# Reshaping a nanobody against a SAM domain-containing protein

The surface this nanobody covers is largely helical, with glutamates and lysines scattered among small polar residues, an isoleucine and a tyrosine. It belongs to a SAM domain-containing protein from Percomorphaceae, and the sequence may represent just one domain.

Target: EAHQENAKSVQTEASEQSPKNWDESEVSTWLKSIGVKKQYIEKLYEEEVDGQILLALNEDFLKTKICMKAGPALLIIQKRDELLNSLEKPLEKKNMHATVCGHHDSLR

Starting nanobody: DVQLQASGGGSVQAGGSLRLSCVASQNIEDLLAMGWYRQVPGSQRERVALIFSDRIRYAGSVEGRFTISRDNAKNSIYLQMNNLKPEDSAVYYCRADDETPYWGQGTQVTVSS

Folding the sequences together gives this model.
Amino acid sequence: EAHQENAKSVQTEASEQSPKNWDESEVSTWLKSIGVKKQYIEKLYEEEVDGQILLALNEDFLKTKICMKAGPALLIIQKRDELLNSLEKPLEKKNMHATVCGHHDSLR
Amino acid sequence: DVQLQASGGGSVQAGGSLRLSCVASQNIEDLLAMGWYRQVPGSQRERVALIFSDRIRYAGSVEGRFTISRDNAKNSIYLQMNNLKPEDSAVYYCRADDETPYWGQGTQVTVSS
């Protein structure tokens, strides 16, 4: 768009692809989009789970604090990890990159 | 797809009141959240009030002066704004959250000293 002056296009979730900058409402919307039931989303919202906390969640927290069944808990963890993998951090993360050799990433 | 139509803006003197309305195109009981945001030129939109499920949260700057409410029969939310201050002047937007956020058109609120 020329100047995106009407920020009503879908840029709301595109403001940053990385979930680390999401607030609780953005996390809730994403949870709904991957099929998490509203009752669990409400509990995560009450626990103030924003994007940074989402990245730190583990299955144990979801099952014990949120009383979530194992299936939905694994779904959240799997989809979060898939989201992070699809973002493919070039050089931003320390140097935890696995491939820096001359092959460049396109070798795959 | 949720369409939102906001109204009720206008000009008032400091200390006055206004009531904003937002009508949704579908059953708001099915949405995750609805709320009001505001934006002054050159700044980011900021959240003013939110109803998430049956919980209500306000920005600290408006707490005690603004009241958000919901009328499920009319698929509407409202923002009652009392004791308005010049710094409340902004374009106010209604937002609904579901699998993606939806925004209404803004309605201007102008508070003169």

All structures and outcomes here are computed, with no affinity measured. Numbering runs sequentially along each chain and follows no antibody scheme. Each mutant is made from, and compared with, the incumbent, the best design so far. Residues belong to the binder unless marked as the target's.

## F52->V

Problem: F52 in CDR2 lies against target S28, E42 and Y45. Can valine replace it?

Solution: The mutant scores below the incumbent and has no reliable docking. Valine is hydrophobic too, but probably too short to span those residues.

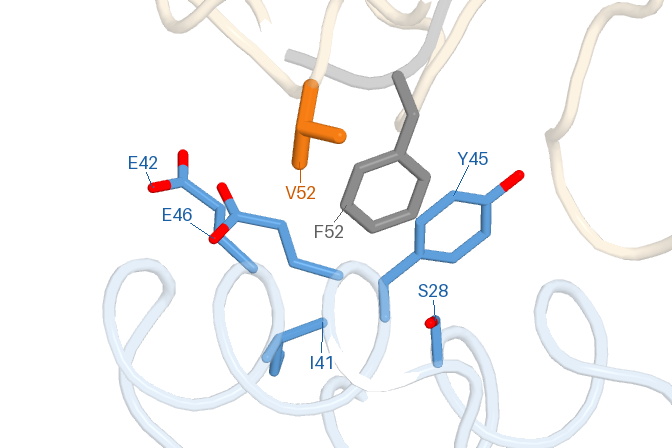
F52->V near target S28, E42 and Y45, with the old side chain gray, the new one orange and the target blue. Here and below, any dashes link polar atoms that lie close in one sampled model; some don't hold up in repeat predictions, and the text doesn't count them.

## D98->E/T100->E

Problem: In CDR3, D98 forms a salt bridge with target K32, while T100 grazes target E13 and T29. How do two glutamates fare?

Solution: They bring a predicted loss and an uncertain placement. The longer acid may misalign the bridge, or target E13 may repel E100.

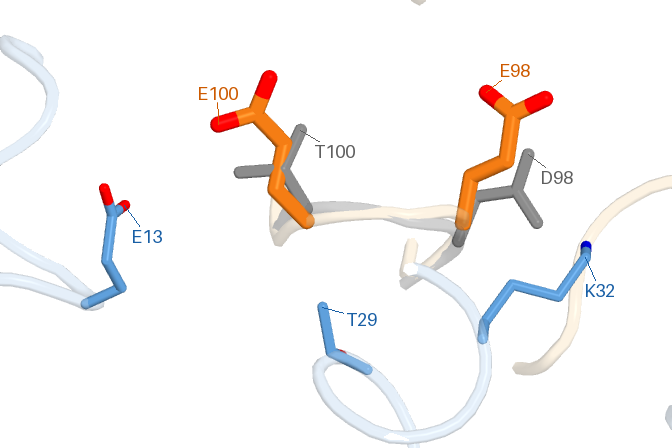
D98->E/T100->E laid onto the earlier pose, near target E13, T29 and K32.

## F52->Y/D97->E

Problem: F52 contacts target S28, E42 and Y45, and CDR3's D97 brushes target S25 and T29. What do an added hydroxyl and a longer acid do?

Solution: The calculation strongly disfavors the pair and finds no dependable pose. Both substitutions are conservative, yet either might crowd its site.

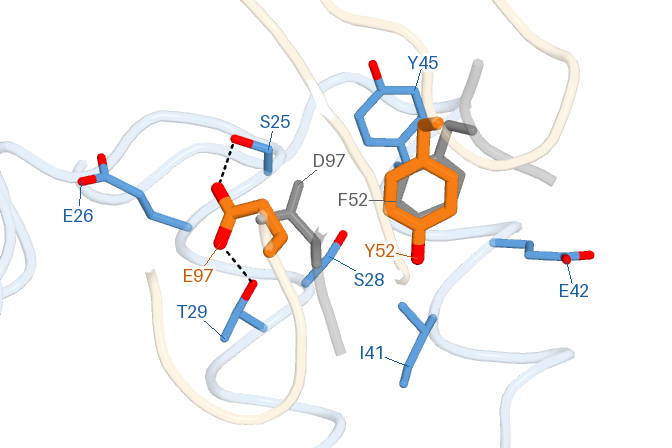
F52->Y/D97->E near target S25, S28, T29, E42 and Y45.

## T100->R/P101->I

Problem: T100 lightly contacts target E13 and T29, and neighboring P101 just reaches target T29. What happens with arginine and isoleucine here?

Solution: The result is a predicted gain, and this mutant becomes the incumbent. I101 settles against target T12, R100 only skims target T29, and L31 loses its backbone hydrogen bond to target K38. The new packing may outweigh that loss, though this mutant alone cannot apportion credit.

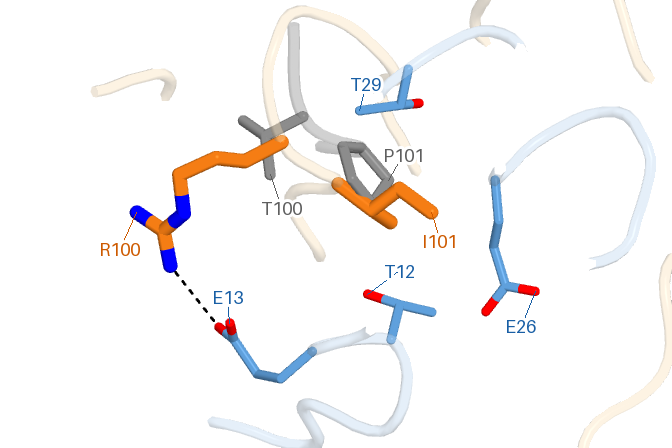
T100->R/P101->I near target T12, E13 and T29.

## L50->P/F52->I

Problem: In CDR2, L50 grazes target S25 and Y45, while F52 rests on target S28, E42 and Y45. Do proline and isoleucine suit these positions?

Solution: The mutant scores far below the incumbent, with no trustworthy pose. Proline may distort the strand, and isoleucine lacks the ring's flat face.

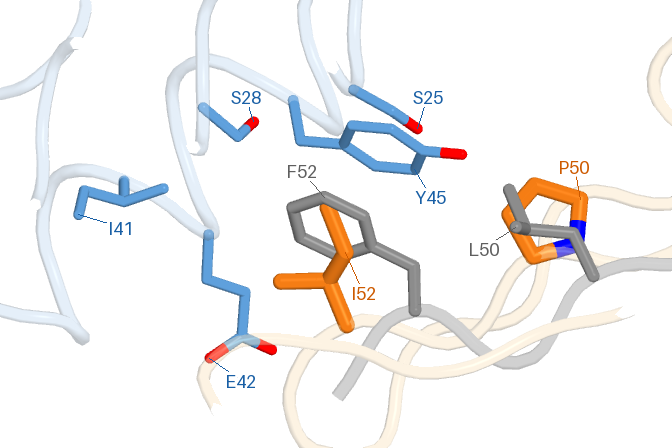
L50->P/F52->I near target S25, S28, E42 and Y45.

## F52->E

Problem: F52 meets a partly polar patch, target S28, E42 and Y45. Would glutamate serve there?

Solution: The calculation disfavors it. In a shifted pose, E52 hydrogen-bonds to target S25 and S28 and contacts target Y45, and E29's backbone bonds to target K38. However, D30, R47 and S53 lose hydrogen bonds to target K32, S25 and E42, respectively. The new bonds apparently cannot repay those losses and the missing ring.

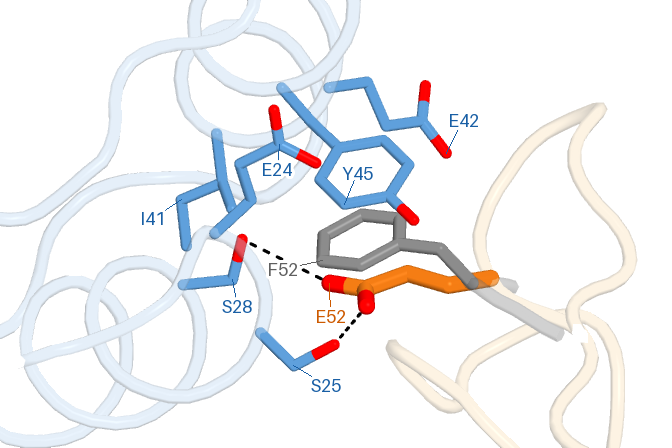
F52->E near target S25, S28, E42 and Y45.

## I101->P

Problem: I101 sits against target T12. What if proline returns while R100 stays?

Solution: The reversion scores below the incumbent. The pose moves, and P101 makes only glancing contact with target T29. This isolates a benefit from isoleucine, probably through its longer hydrophobic reach.

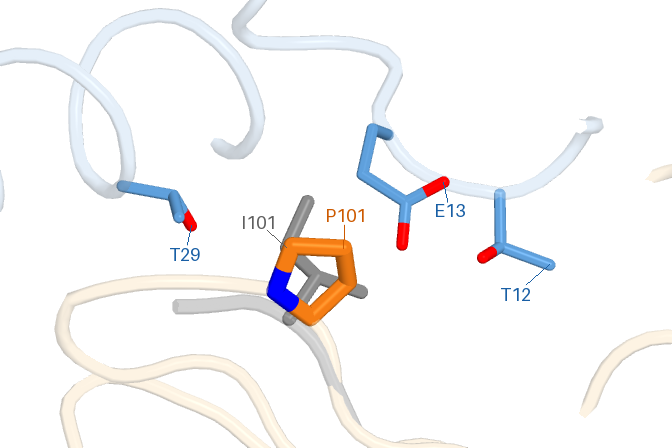
I101->P near target T12 and T29, with the old binder laid onto the new pose.

## F52->S

Problem: Can a small, polar serine take over F52's contacts with target S28, E42 and Y45?

Solution: A large predicted loss follows, and the docking is unresolved. Serine likely leaves a gap where the ring sat.

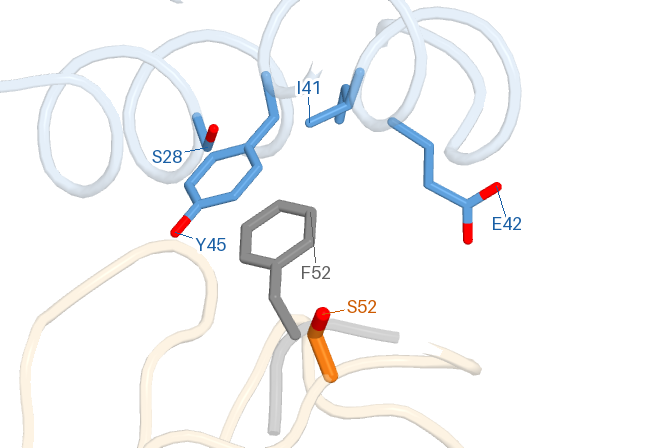
F52->S laid onto the earlier pose, near target S28, E42 and Y45.

## E29->D/L32->K

Problem: In CDR1, E29 brushes target K38, and L32 nestles among target S28, K32, K38 and I41. What comes of a shorter acid and a lysine?

Solution: The pair is heavily disfavored and cannot be placed reliably. Putting a positive charge between two target lysines is a plausible cause, although D29 may contribute.

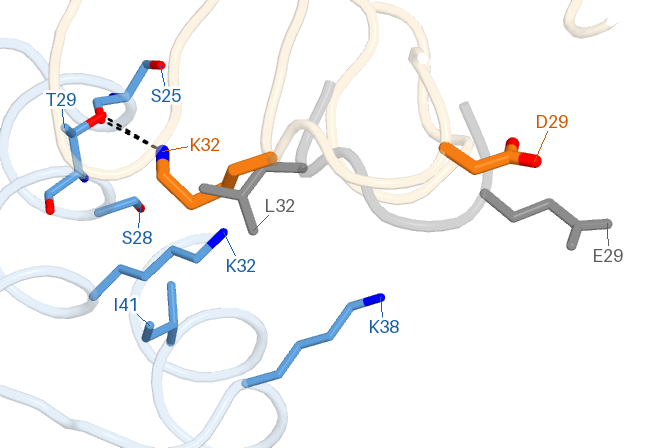
E29->D/L32->K near target S28, K32, K38 and I41.

## D97->N

Problem: D97 makes only faint contact with target S25 and T29. How does its neutral amide counterpart compare?

Solution: It scores above the incumbent and takes its place, retaining R100 and I101. N97 hydrogen-bonds to target T29 and the backbone of target S25. As the pose shifts, R95 gains a hydrogen bond to target S25 and a salt bridge with target E26, and framework W103 meets target Q11. D30 and R47 lose their hydrogen bonds to target K32 and S25. Asparagine can donate hydrogen bonds and removes a negative charge near target E26, which may let CDR3 seat more closely.

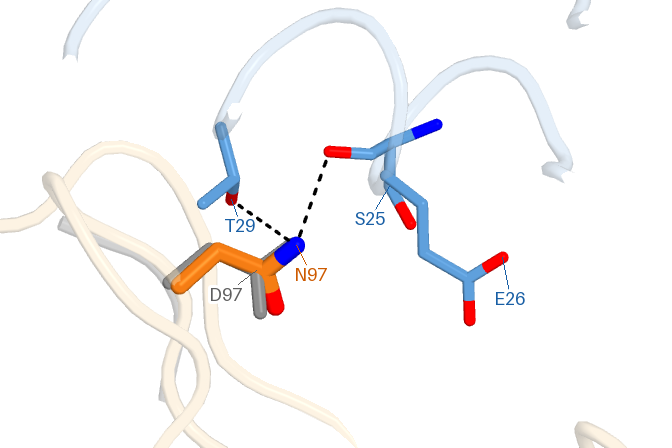
D97->N near target S25, E26 and T29, with the old binder laid onto the new pose.

## L32->H/E99->L

Problem: L32 lies against target S28, K32 and K38, while CDR3's E99 skims target T29, K32 and S33. How do histidine and leucine perform?

Solution: The predicted loss is large. In an altered pose, H32 hydrogen-bonds to target T29 but leaves target K38, and L99 presses against target K32 and S33. Other contacts form, but R47's salt bridge with target D23, D98's backbone bond to target T29 and W103's contact with target Q11 disappear. The rearrangement seemingly costs more than it supplies.

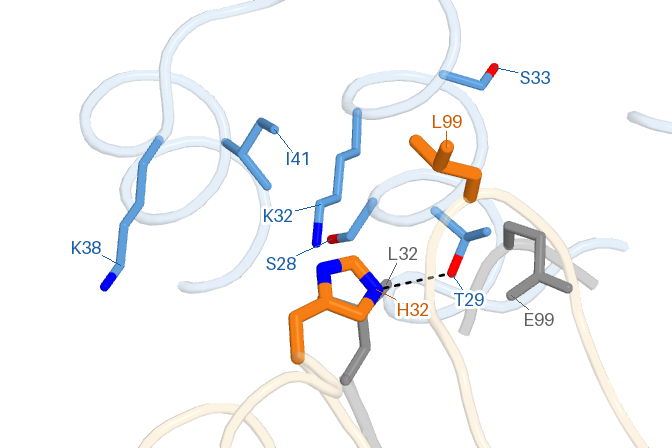
L32->H/E99->L near target S28, T29, K32, S33 and K38.

## L32->K/E99->Q

Problem: L32 contacts target S28, K32 and K38, and E99 just reaches target T29, K32 and S33. What does making this region more positive do?

Solution: The mutant falls far below the incumbent, without a credible pose. Repulsion from the target's lysines would fit both mutants carrying L32->K, though neither isolates it.

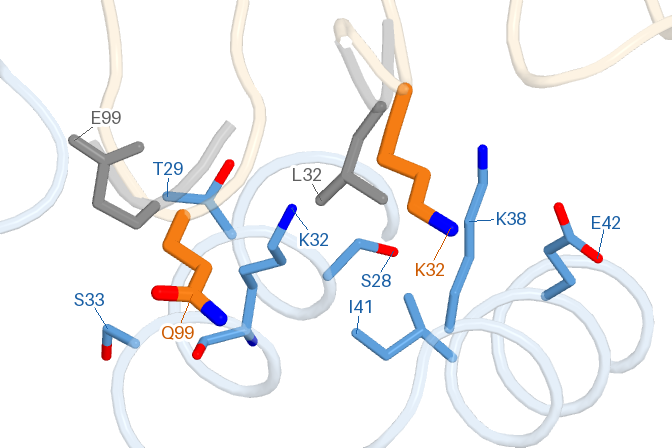
L32->K/E99->Q laid onto the earlier pose, near target K32, S33 and K38.

## L50->F/R57->Y

Problem: L50 and R57 in CDR2 both contact target Y45, and R57 forms a salt bridge with target E24. Do two aromatic rings suit this spot?

Solution: The calculation strongly disfavors them. Both rings reach target Y45, and D30 and N97 gain hydrogen bonds, but the pose shifts, R57's bridge is gone and W103 leaves target Q11. Lost charge pairing or added bulk could be responsible.

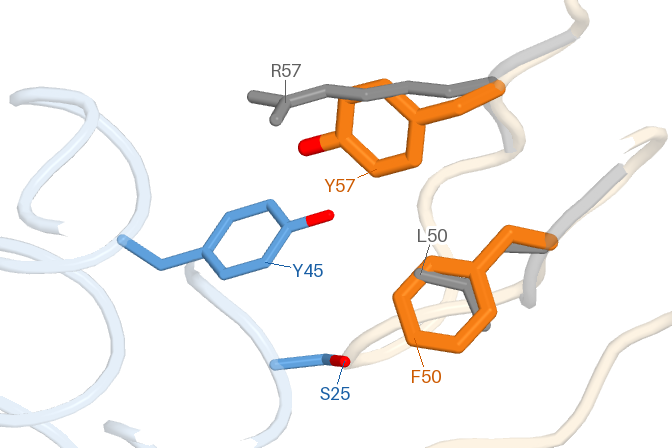
L50->F/R57->Y near target S25 and Y45, with the old binder laid onto the new pose.

## S53->Q/I101->E

Problem: CDR2's S53 hydrogen-bonds to target E42, and I101 now rests against target A14 and T29. What follows from glutamine and glutamate?

Solution: The outcome is a large predicted loss with no settled docking. Glutamine may overshoot serine's bond, while glutamate replaces hydrophobic packing with a charge near target E13 and E26.

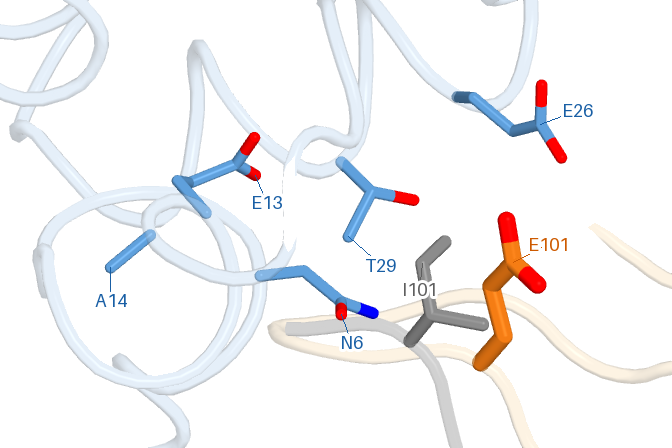
I101->E near target E13, A14, E26 and T29.

## F52->S/R57->M

Problem: F52 contacts target S28, E42 and Y45, while R57 touches target Y45 and pairs with target E24. Can serine and methionine stand in?

Solution: This mutant scores far below the incumbent, and its placement is unclear. Serine alone was already costly in an earlier background, and methionine cannot form the salt bridge.

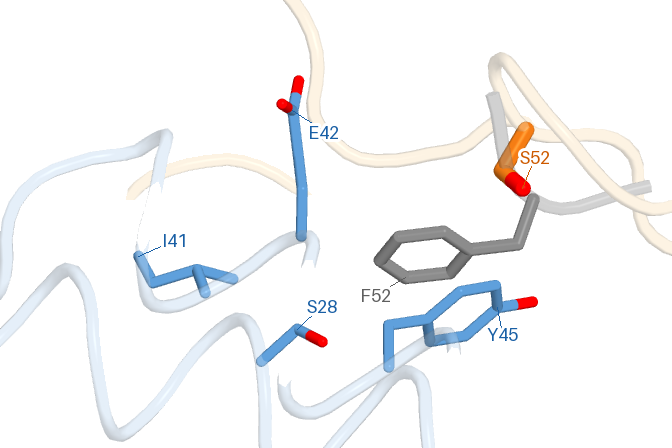
F52->S near target S28, E42 and Y45.

## F52->R/R95->Q

Problem: F52 lies against target S28, E42 and Y45, and CDR3's R95 bonds to target S25 and E26. What if position 52 carries the arginine instead?

Solution: The calculation disfavors this by a wide margin. R52 hydrogen-bonds to target S28, pairs with target E42 and contacts target Y45, but Q95 holds no lasting contact. The shifted pose also separates R47, L50 and R55 from target E24, Y45 and E46, respectively. The new bridge probably cannot offset these losses.

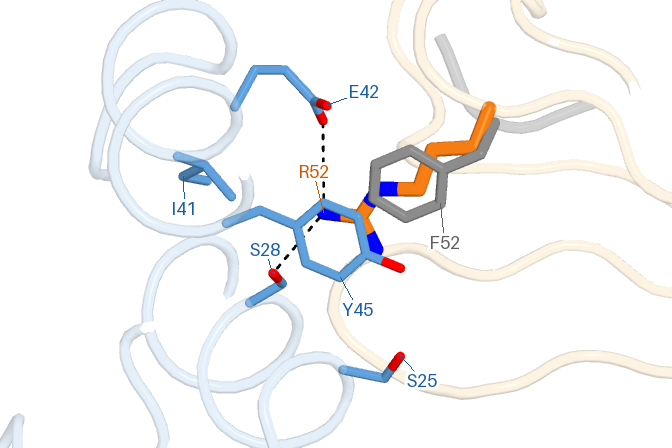
F52->R near target S28, E42 and Y45, with the old binder laid onto the new pose.

## What this target wants from a binder

The best design carries T100->R/P101->I/D97->N. It scores far above the start, with a moderately confident predicted interface.

Final nanobody: DVQLQASGGGSVQAGGSLRLSCVASQNIEDLLAMGWYRQVPGSQRERVALIFSDRIRYAGSVEGRFTISRDNAKNSIYLQMNNLKPEDSAVYYCRANDERIYWGQGTQVTVSS

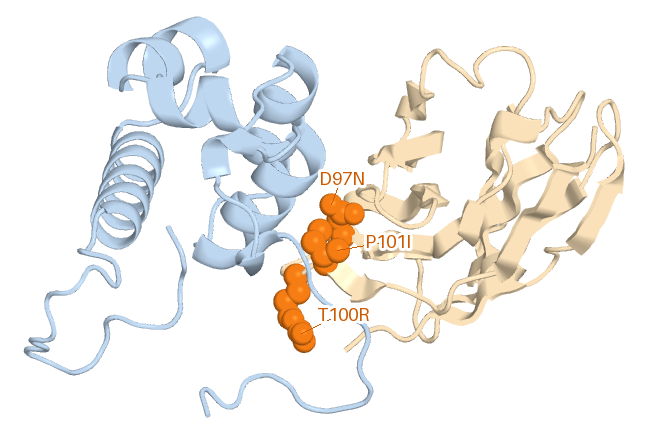
The final complex, target pale blue and binder pale orange, with side chains changed from the start as orange spheres.

The predictions favor phenylalanine at 52 against target S28, E42 and Y45, since every mutant replacing it loses ground. They also favor a neutral amide at 97 for target S25 and T29, and a branched hydrophobic side chain at 101 against target A14 and T29. R100's own contribution is unproven.

The remaining contacts have less direct support. L32 lies against the target's K32 and K38, and L50 against target Y45. Arginines 47, 55, 57 and 95 pair with the target's acidic D23, E24, E26 and E46. S53 bonds to target E42, D98 pairs with target K32, and W103 meets target Q11.

The calculations argue against replacing F52 or returning proline to 101. More tentatively, because the evidence comes from paired substitutions, they disfavor lysine or histidine at 32, glutamate at 101, and removing the arginine at 57 or 95. Several mutants form new bonds and still lose, so any added contact has to be weighed against those it displaces.